A Nanobody on the Ribonuclease VapC: A Case Study in Molecular Recognition

The target is the ribonuclease VapC from an actinomycete, possibly one domain of it. VapC proteins are the toxin halves of bacterial toxin-antitoxin pairs. The binder is a nanobody, which reaches its target mainly through three variable loops. Every structure and outcome below is computed: each reflects how a prediction model sees the interface, not a laboratory measurement.

Target sequence: MIVVDAGAFLEILLAGPAGARVARLVEQDQVAAPHLFDAEVFHRLLRLEKTGGLHRDAVTTGLADLADAPITRYPHGPLFGAARRFASALSGYDALYAALAALLDGVLVTVDARLARTVSEQFGLTVTCVPTSGR

Starting design: EVQLVESGGGLVQAGGSLGLSCSASGLNFRMYRMGWYRQAPGKQREFVARIGPRGKTYYADTVKGRFTISRDNAKNTVYLQMNSLKPEDTAVYYCSSNFYRVEEYWGQGTLVTVSS

Computed backbone of the complex, before any changes:
Amino acid sequence: MIVVDAGAFLEILLAGPAGARVARLVEQDQVAAPHLFDAEVFHRLLRLEKTGGLHRDAVTTGLADLADAPITRYPHGPLFGAARRFASALSGYDALYAALAALLDGVLVTVDARLARTVSEQFGLTVTCVPTSGR
Amino acid sequence: EVQLVESGGGLVQAGGSLGLSCSASGLNFRMYRMGWYRQAPGKQREFVARIGPRGKTYYADTVKGRFTISRDNAKNTVYLQMNSLKPEDTAVYYCSSNFYRVEEYWGQGTLVTVSS
């Protein structure tokens, strides 16, 4: 069981530098995310379109792929207790992903090295970080 | 190794029906978008139908209402039911499998011939 965050999933949707590695993790396991995942991916695709970072045809494809993604979505209410504890060091959004990973005894998959470090070092959760390449 | 194997092609008279199937192996089938494309002699390969991992279907306008795509995840198989066939439907039909934009696989194709 893995919990995928929006940044990691966007690497798959956009064929980014980490996309193939994230895709391999997602393809081989059951995948979960909190419901906010859909709103986050939606927002980031629209922001990329507005800033000229993504052509409108690619946004249309990405939104269709998001809607058809075989990811189990979880409600936020049951996560608030654990998420509030994680929010001491994480944003509220990141805390909900961490809380779901804890609830499911799963692996958080992210491209964010700071999130991965905080989650593993401060909260002892299992995380796989797939950093985007570059420098 | 991923393999896609089409079957069910053949000769059929106009107005007839034919069912195609595509058996997939070497992939986690339920995670993949499956599709059918076709290529007539001298033409570019064109989209026919597509079915997403959660069963959402899409059709080319030229086949909408006549063709039905379906999948059976327990059998790792995608189907194309073709009804009201026309000579213009004569082509080699290819099965496709996609994991978003990062992986793409193709079958060898099966010939469908529709006679007048």

Residues are numbered sequentially along each chain. In the starting design's predicted pose, the first loop lay near one end of a target helix, where binder Asn28 and Tyr32 hydrogen-bonded to Glu27, Met31 packed on Val26 and Pro70, and Arg33 formed a salt bridge with Asp65. The second loop covered the target's Asp68 to Pro70 through binder Pro53 and Arg54. The third loop met a largely nonpolar surface: binder Phe99 lay on Ala23, Val26 and Glu27, Tyr100 on Phe9, Ile12, Leu13 and Asp65, and Val102 on Ala23. Each variant below was compared with the running best, at first this starting design.

The first variant carried R33D, in the first loop. It was a predicted loss. Arg33 had paired with the target's Asp65, whereas the model found no dependable placement for Asp33. Putting a negative charge where a positive one had faced an acid probably caused repulsion. The starting design remained the running best.

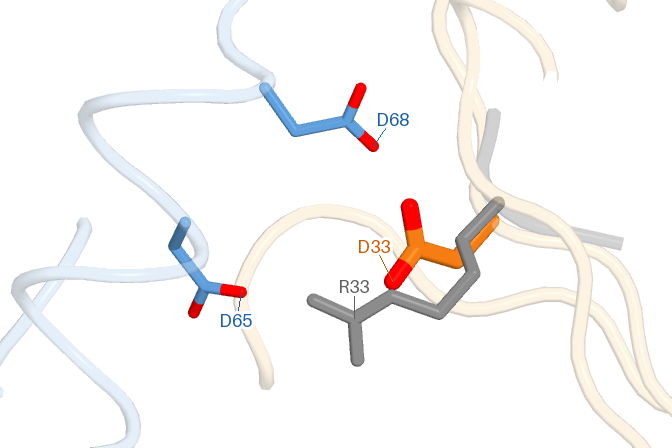
Close-up of R33D near target Asp65 and Asp68, with the old side chain gray, the new one orange and the target's residues blue. These views use one predicted model apiece and draw its polar contacts as dashes; the discussion ignores those that don't recur across predictions.

The second variant combined Y32W in the first loop with F99S in the third. This too was a predicted loss. Tyr32 had hydrogen-bonded to and packed against target Glu27, and Phe99 had covered Ala23, Val26 and Glu27; the variant's pose was too uncertain to show what replaced them. Small, polar Ser99 would be expected to cover less nonpolar surface, but the two changes cannot be separated.

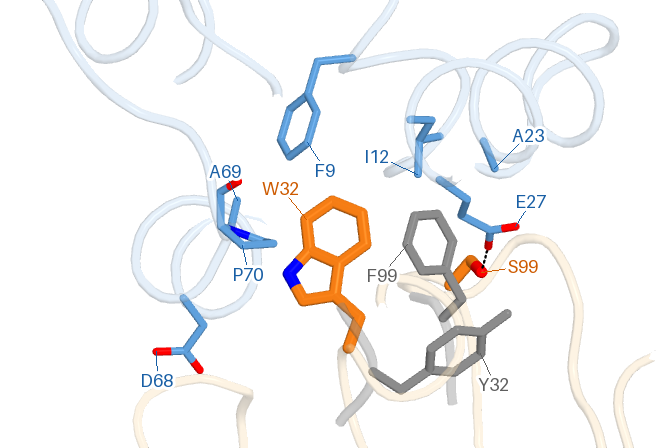
Close-up of Y32W/F99S, with target residues including Ile12, Ala23, Glu27 and Asp68.

Next came R54K in the second loop with Y100K in the third. The result was a predicted loss. Arg54 had packed on the target's Asp68 and Pro70, with its side chain hydrogen-bonded to the backbone of Ala69, while Tyr100 had lain among Phe9, Ile12, Leu13 and Asp65. The model could not place the variant reliably. A charged lysine is a poor substitute for an aromatic ring on nonpolar residues, a likely but unproven part of the cause.

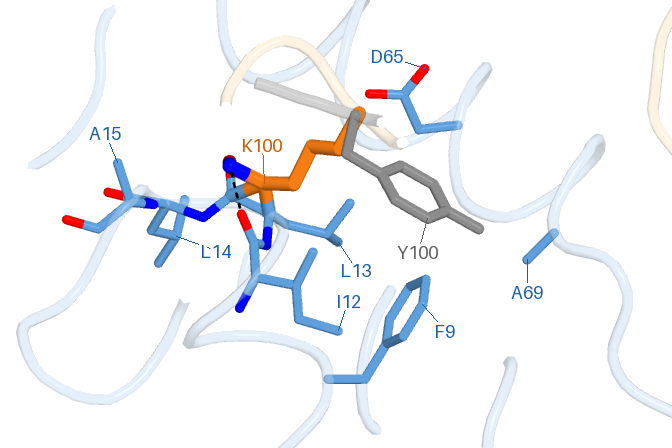
Close-up of Y100K beside target Phe9, Ile12, Leu13 and Asp65.

The fourth variant joined F99H and Y100L, neighbors in the third loop. It brought a predicted loss, again without a trustworthy pose. Both original rings had rested on the target's helices, Phe99 over Ala23 and Val26, Tyr100 over Phe9, Ile12 and Leu13. Leu100 is nonpolar yet lacks a ring, and His99 is more polar than phenylalanine; either difference might matter, and the pair does not say which.

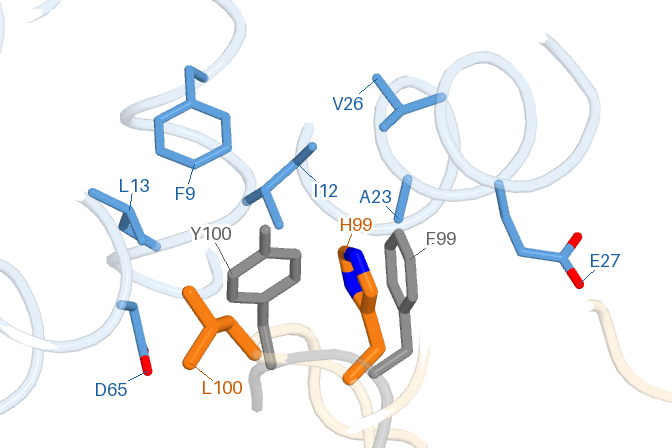
Close-up of F99H/Y100L, laid onto the earlier design's pose, near target Phe9, Ile12, Ala23 and Glu27.

The fifth variant changed one third-loop residue, V102W. It was a predicted gain and became the running best. Val102 had touched only the target's Ala23. Trp102 spread over Ala15, Gly19, Ala20 and Ala23, and its side chain hydrogen-bonded to the backbone of Ile12. The larger aromatic surface probably suits this patch of small residues. Nearby, binder Arg101 gained packing on Ala15, while Arg54 lost its packing on Pro70.

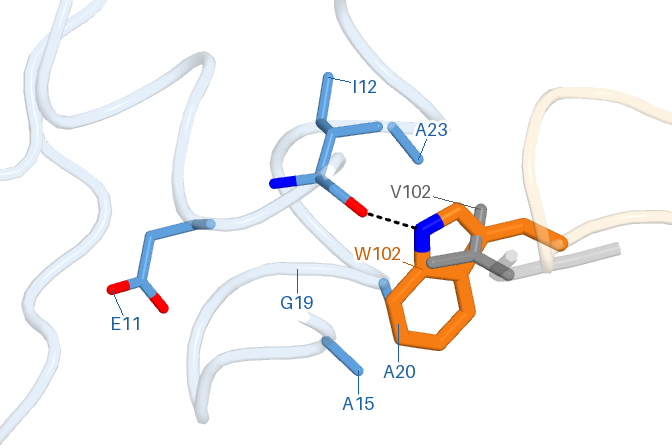
Close-up of V102W over target Ile12, Ala15, Gly19, Ala20 and Ala23.

With Trp102 now in place, W102M was tried. It was a predicted loss, so tryptophan stayed. Met102 still packed on the target's Ala20 and Ala23, but contact with Ala15 and Gly19 and the hydrogen bond to Ile12's backbone were gone. Methionine is nonpolar but smaller in surface, which probably explains the shortfall. A new hydrogen bond from Arg54's side chain to Ala69's backbone did not make up for it.

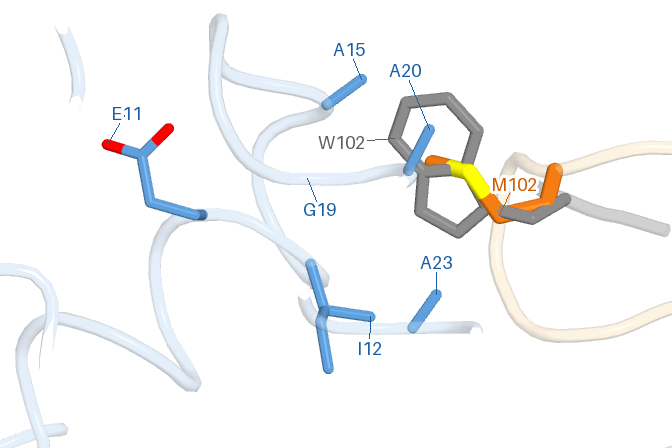
Close-up of W102M near target Ile12, Ala15, Gly19, Ala20 and Ala23.

The seventh variant paired M31K in the first loop with E103F in the third. It was a large predicted gain, and both changes were carried forward. Met31 had packed on the target's Val26 and Pro70; the side chain of Lys31 instead hydrogen-bonded to the backbone of Val26 and Asp29 and packed on Glu27. Glu103 had formed a salt bridge with Arg24, which Phe103 replaced with packing on Ala23 and Arg24. Lysine's positive charge probably suits the acidic surroundings, though the share owed to each change is unknown.

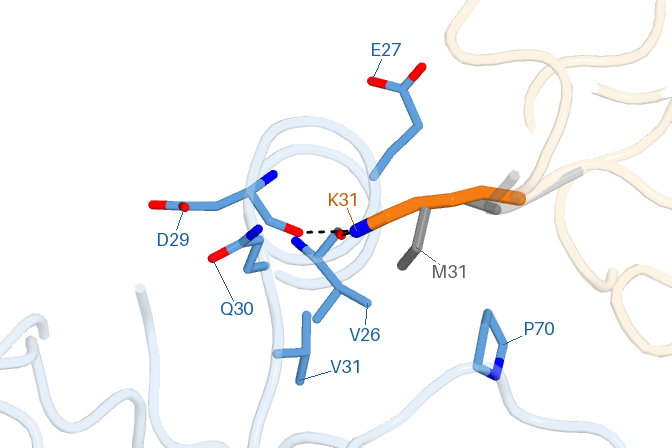
Close-up of M31K near target Val26, Glu27, Asp29 and Pro70.

Two second-loop changes followed together, R54G and K56A. The variant was a predicted gain and became the running best. Arg54 had touched Asp68 and Ala69 but also sat close to the target's Arg73, a like charge. Gly54 kept backbone hydrogen bonds to Asp68, and the backbones of Gly55 and Ala56 added more; Ala56 also packed on Asp68, which Lys56 had hardly reached. Relief from the repulsion near Arg73 may have helped, but the pair does not isolate it.

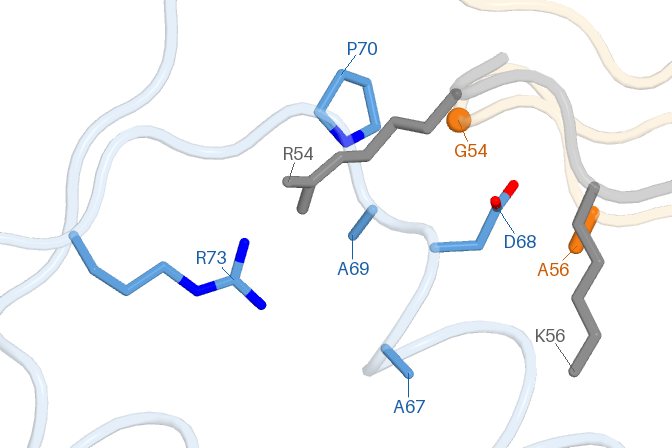
Close-up of R54G/K56A around target Asp68, Ala69, Pro70 and Arg73.

The ninth variant made two more changes in that loop, P53A and G54S. It was a predicted loss. Pro53's packing on the target's Pro70 disappeared, although Lys31 now touched that residue. Ser54 gained a side-chain hydrogen bond to Asp68, while the backbone bonds from Gly55 and Ala56 to the same aspartate were lost. The added polar contact apparently did not repay what was given up.

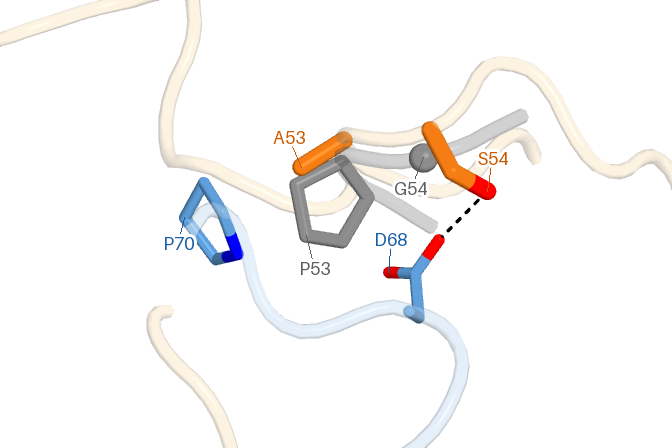
Close-up of P53A/G54S at target Asp68 and Pro70.

F99D and R101M, both in the third loop, were then tested together. This was a large predicted loss. Phe99 had packed on the target's Ala23, Val26 and Glu27, whereas Arg101 had made only marginal contact with Leu13 and Ala15. No pose could be trusted for the variant. An acidic Asp99 near Glu27, in place of a nonpolar ring, is a plausible culprit, but R101M was not tested alone.

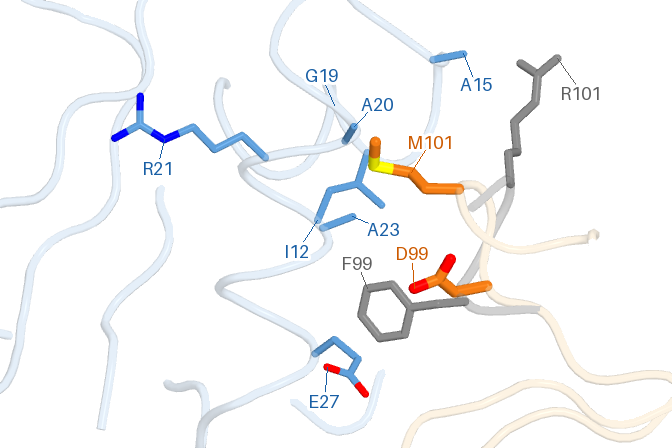
Close-up of F99D/R101M, laid onto the earlier design's pose, with target residues including Ile12, Ala23 and Glu27.

The next variant held a single first-loop change, Y32K. It was a large predicted loss. Tyr32 had both hydrogen-bonded to and packed on the target's Glu27; Lys32 exchanged these for a salt bridge with the same residue. Losing the aromatic ring may have cost more than the new charge pairing returned, though the contacts alone do not account for so large a drop. Gly54 also lost its backbone-to-backbone bond with Asp68.

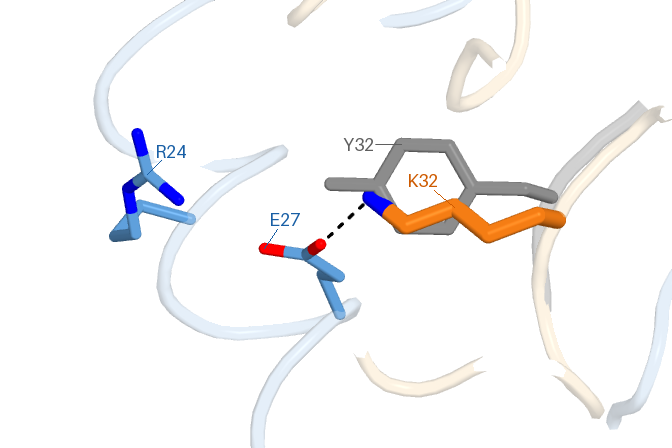
Close-up of Y32K beside target Arg24 and Glu27.

Y32K returned alongside Y105H, in the third loop. Again the predicted loss was large. Lys32 packed on and formed a salt bridge with target Glu27, and Arg33 regained its salt bridge with Asp65, yet the ranking did not recover. Residue 105 had no steady target contact before or after. Since Y32K alone had already brought a large loss, nothing here clearly implicates His105.

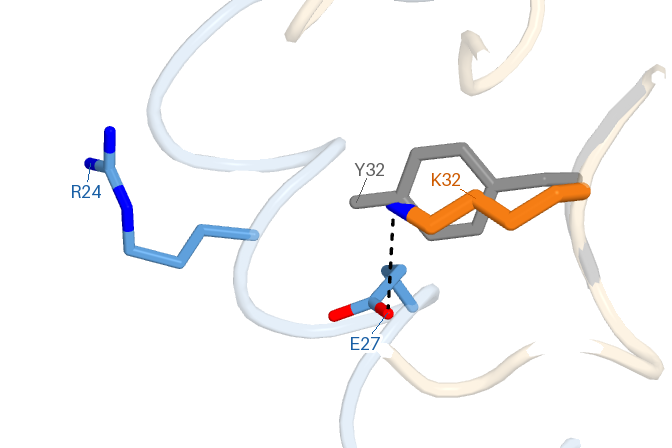
Close-up of Y32K, from the Y32K/Y105H variant, beside target Arg24 and Glu27.

The thirteenth variant set N28H beside Y32K, both in the first loop. It was another large predicted loss. Asn28's side chain had hydrogen-bonded to the backbone of the target's Glu27; His28 instead packed on Glu27 and Gln28. Lys32 kept its salt bridge with Glu27, and Arg33 again paired with Asp65. Y32K could account for the loss by itself, so the effect of His28 stays open.

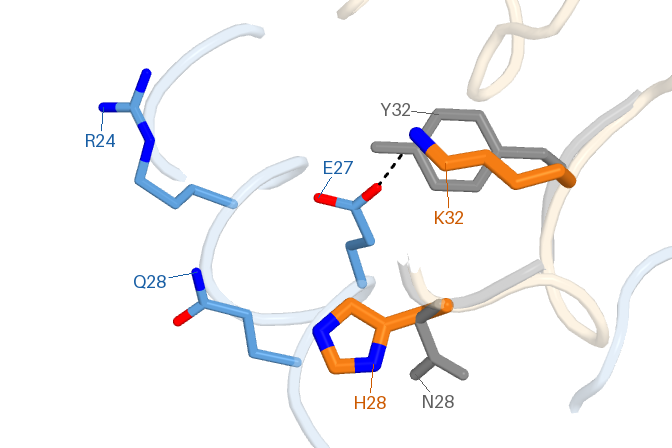
Close-up of N28H/Y32K near target Arg24, Glu27 and Gln28.

P53A was next joined by W102V, in the second and third loops. The variant was a predicted loss. Ala53 still packed on the target's Pro70 and gained a backbone hydrogen bond to Asp68. Val102 touched Ile12, Gly19, Ala20 and Ala23 but lost Ala15 and the bond to Ile12's backbone. The smaller side chain at 102 probably contributed, in keeping with the earlier single changes there, but P53A may have too.

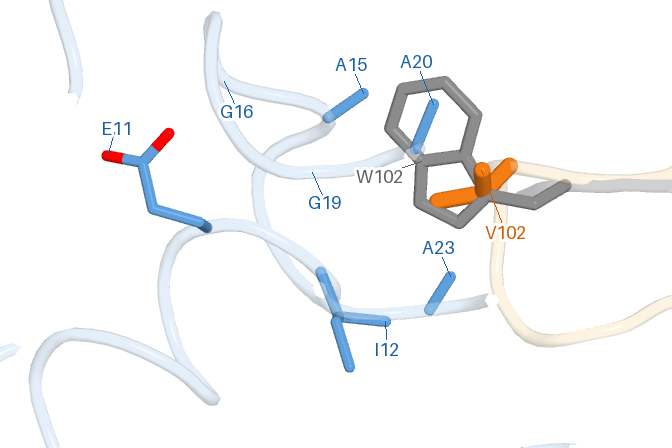
Close-up of W102V over target Ile12, Ala15, Gly19, Ala20 and Ala23.

The fifteenth variant combined N28D in the first loop with Y100N in the third. A large predicted loss followed. Asp28 made only slight contact with the target's Glu27, where like charges probably disfavor each other. Asn100 kept Ile12 but gave up Phe9, Leu13 and Asp65. Arg33's regained salt bridge with Asp65 did not rescue the variant, and the two changes cannot be weighed separately.

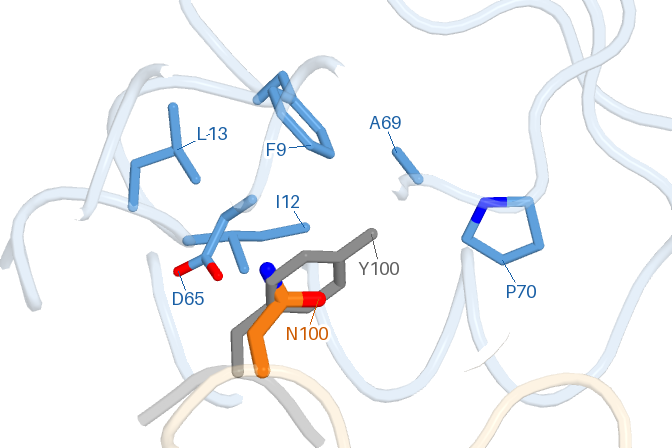
Close-up of Y100N near target Phe9, Ile12, Leu13 and Asp65.

Y105K was then tested alone in the third loop. The prediction was essentially unchanged, and the running best was kept. Neither Tyr105 nor Lys105 made a steady target contact, which probably explains the indifference.

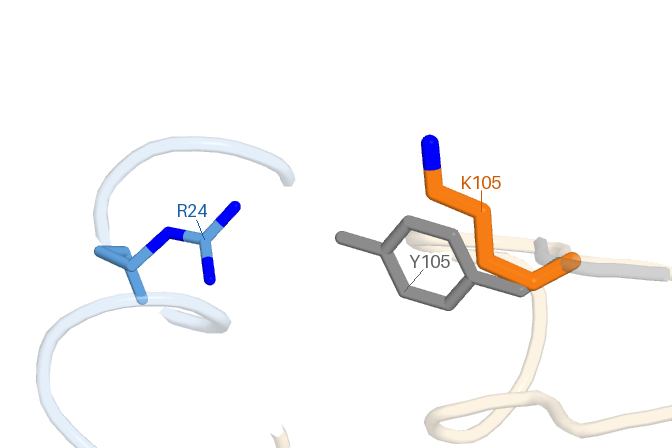
Close-up of Y105K near target Arg24.

The last variant brought together P53A and R101P, in the second and third loops. It was a predicted loss. Ala53 still packed on the target's Pro70 and gained a backbone bond to Asp68, and Pro101, like Arg101, only grazed the target. Ala56 lost its packing on Asp68. These modest shifts do not clearly explain the result.

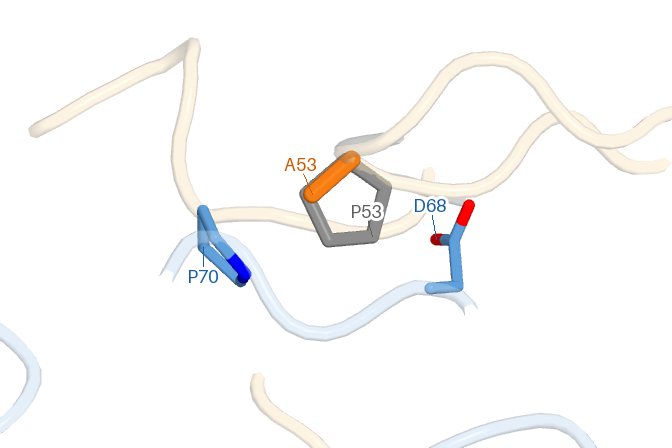
Close-up of P53A at target Asp68 and Pro70.

The overall best was therefore the variant that introduced R54G/K56A, which also carried V102W and M31K/E103F. It was a large predicted gain over the starting design, with a confidently predicted interface.

Final design: EVQLVESGGGLVQAGGSLGLSCSASGLNFRKYRMGWYRQAPGKQREFVARIGPGGATYYADTVKGRFTISRDNAKNTVYLQMNSLKPEDTAVYYCSSNFYRWFEYWGQGTLVTVSS

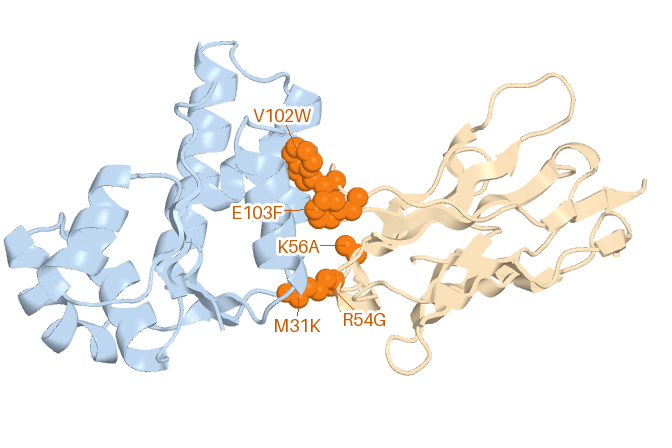
The whole final complex, target pale blue and binder pale orange, with the side chains that differ from the start as orange spheres.

For this target, the predictions favor a broad aromatic surface in the third loop. Position 102 is the clearest case: tryptophan outranked valine and methionine in single changes, over a patch of small residues from Ala15 to Ala23. Phenylalanine at 99 and tyrosine at 100 also appear worth keeping, since every variant that replaced either one lost, though always alongside another change. In the first loop, Tyr32 is best kept, as lysine there lost heavily even alone and despite its salt bridge with Glu27. Asn28 is a reasonable choice, but its replacements were never tested alone. Lys31 and Phe103 are favored as a pair. Aspartate at 33, facing Asp65, is best avoided, although Arg33's salt bridge is absent from the final interface and its return elsewhere rescued nothing. In the second loop, the predictions favor small residues at 54 and 56, whose backbones can reach Asp68, with Pro53 retained against Pro70; the evidence for all three comes from combined changes. Position 105 seems free to vary between tyrosine and lysine. More broadly, the predictions warn against trading aromatic packing for a single new charge or hydrogen bond, and against placing acids beside the target's Glu27 and Asp65.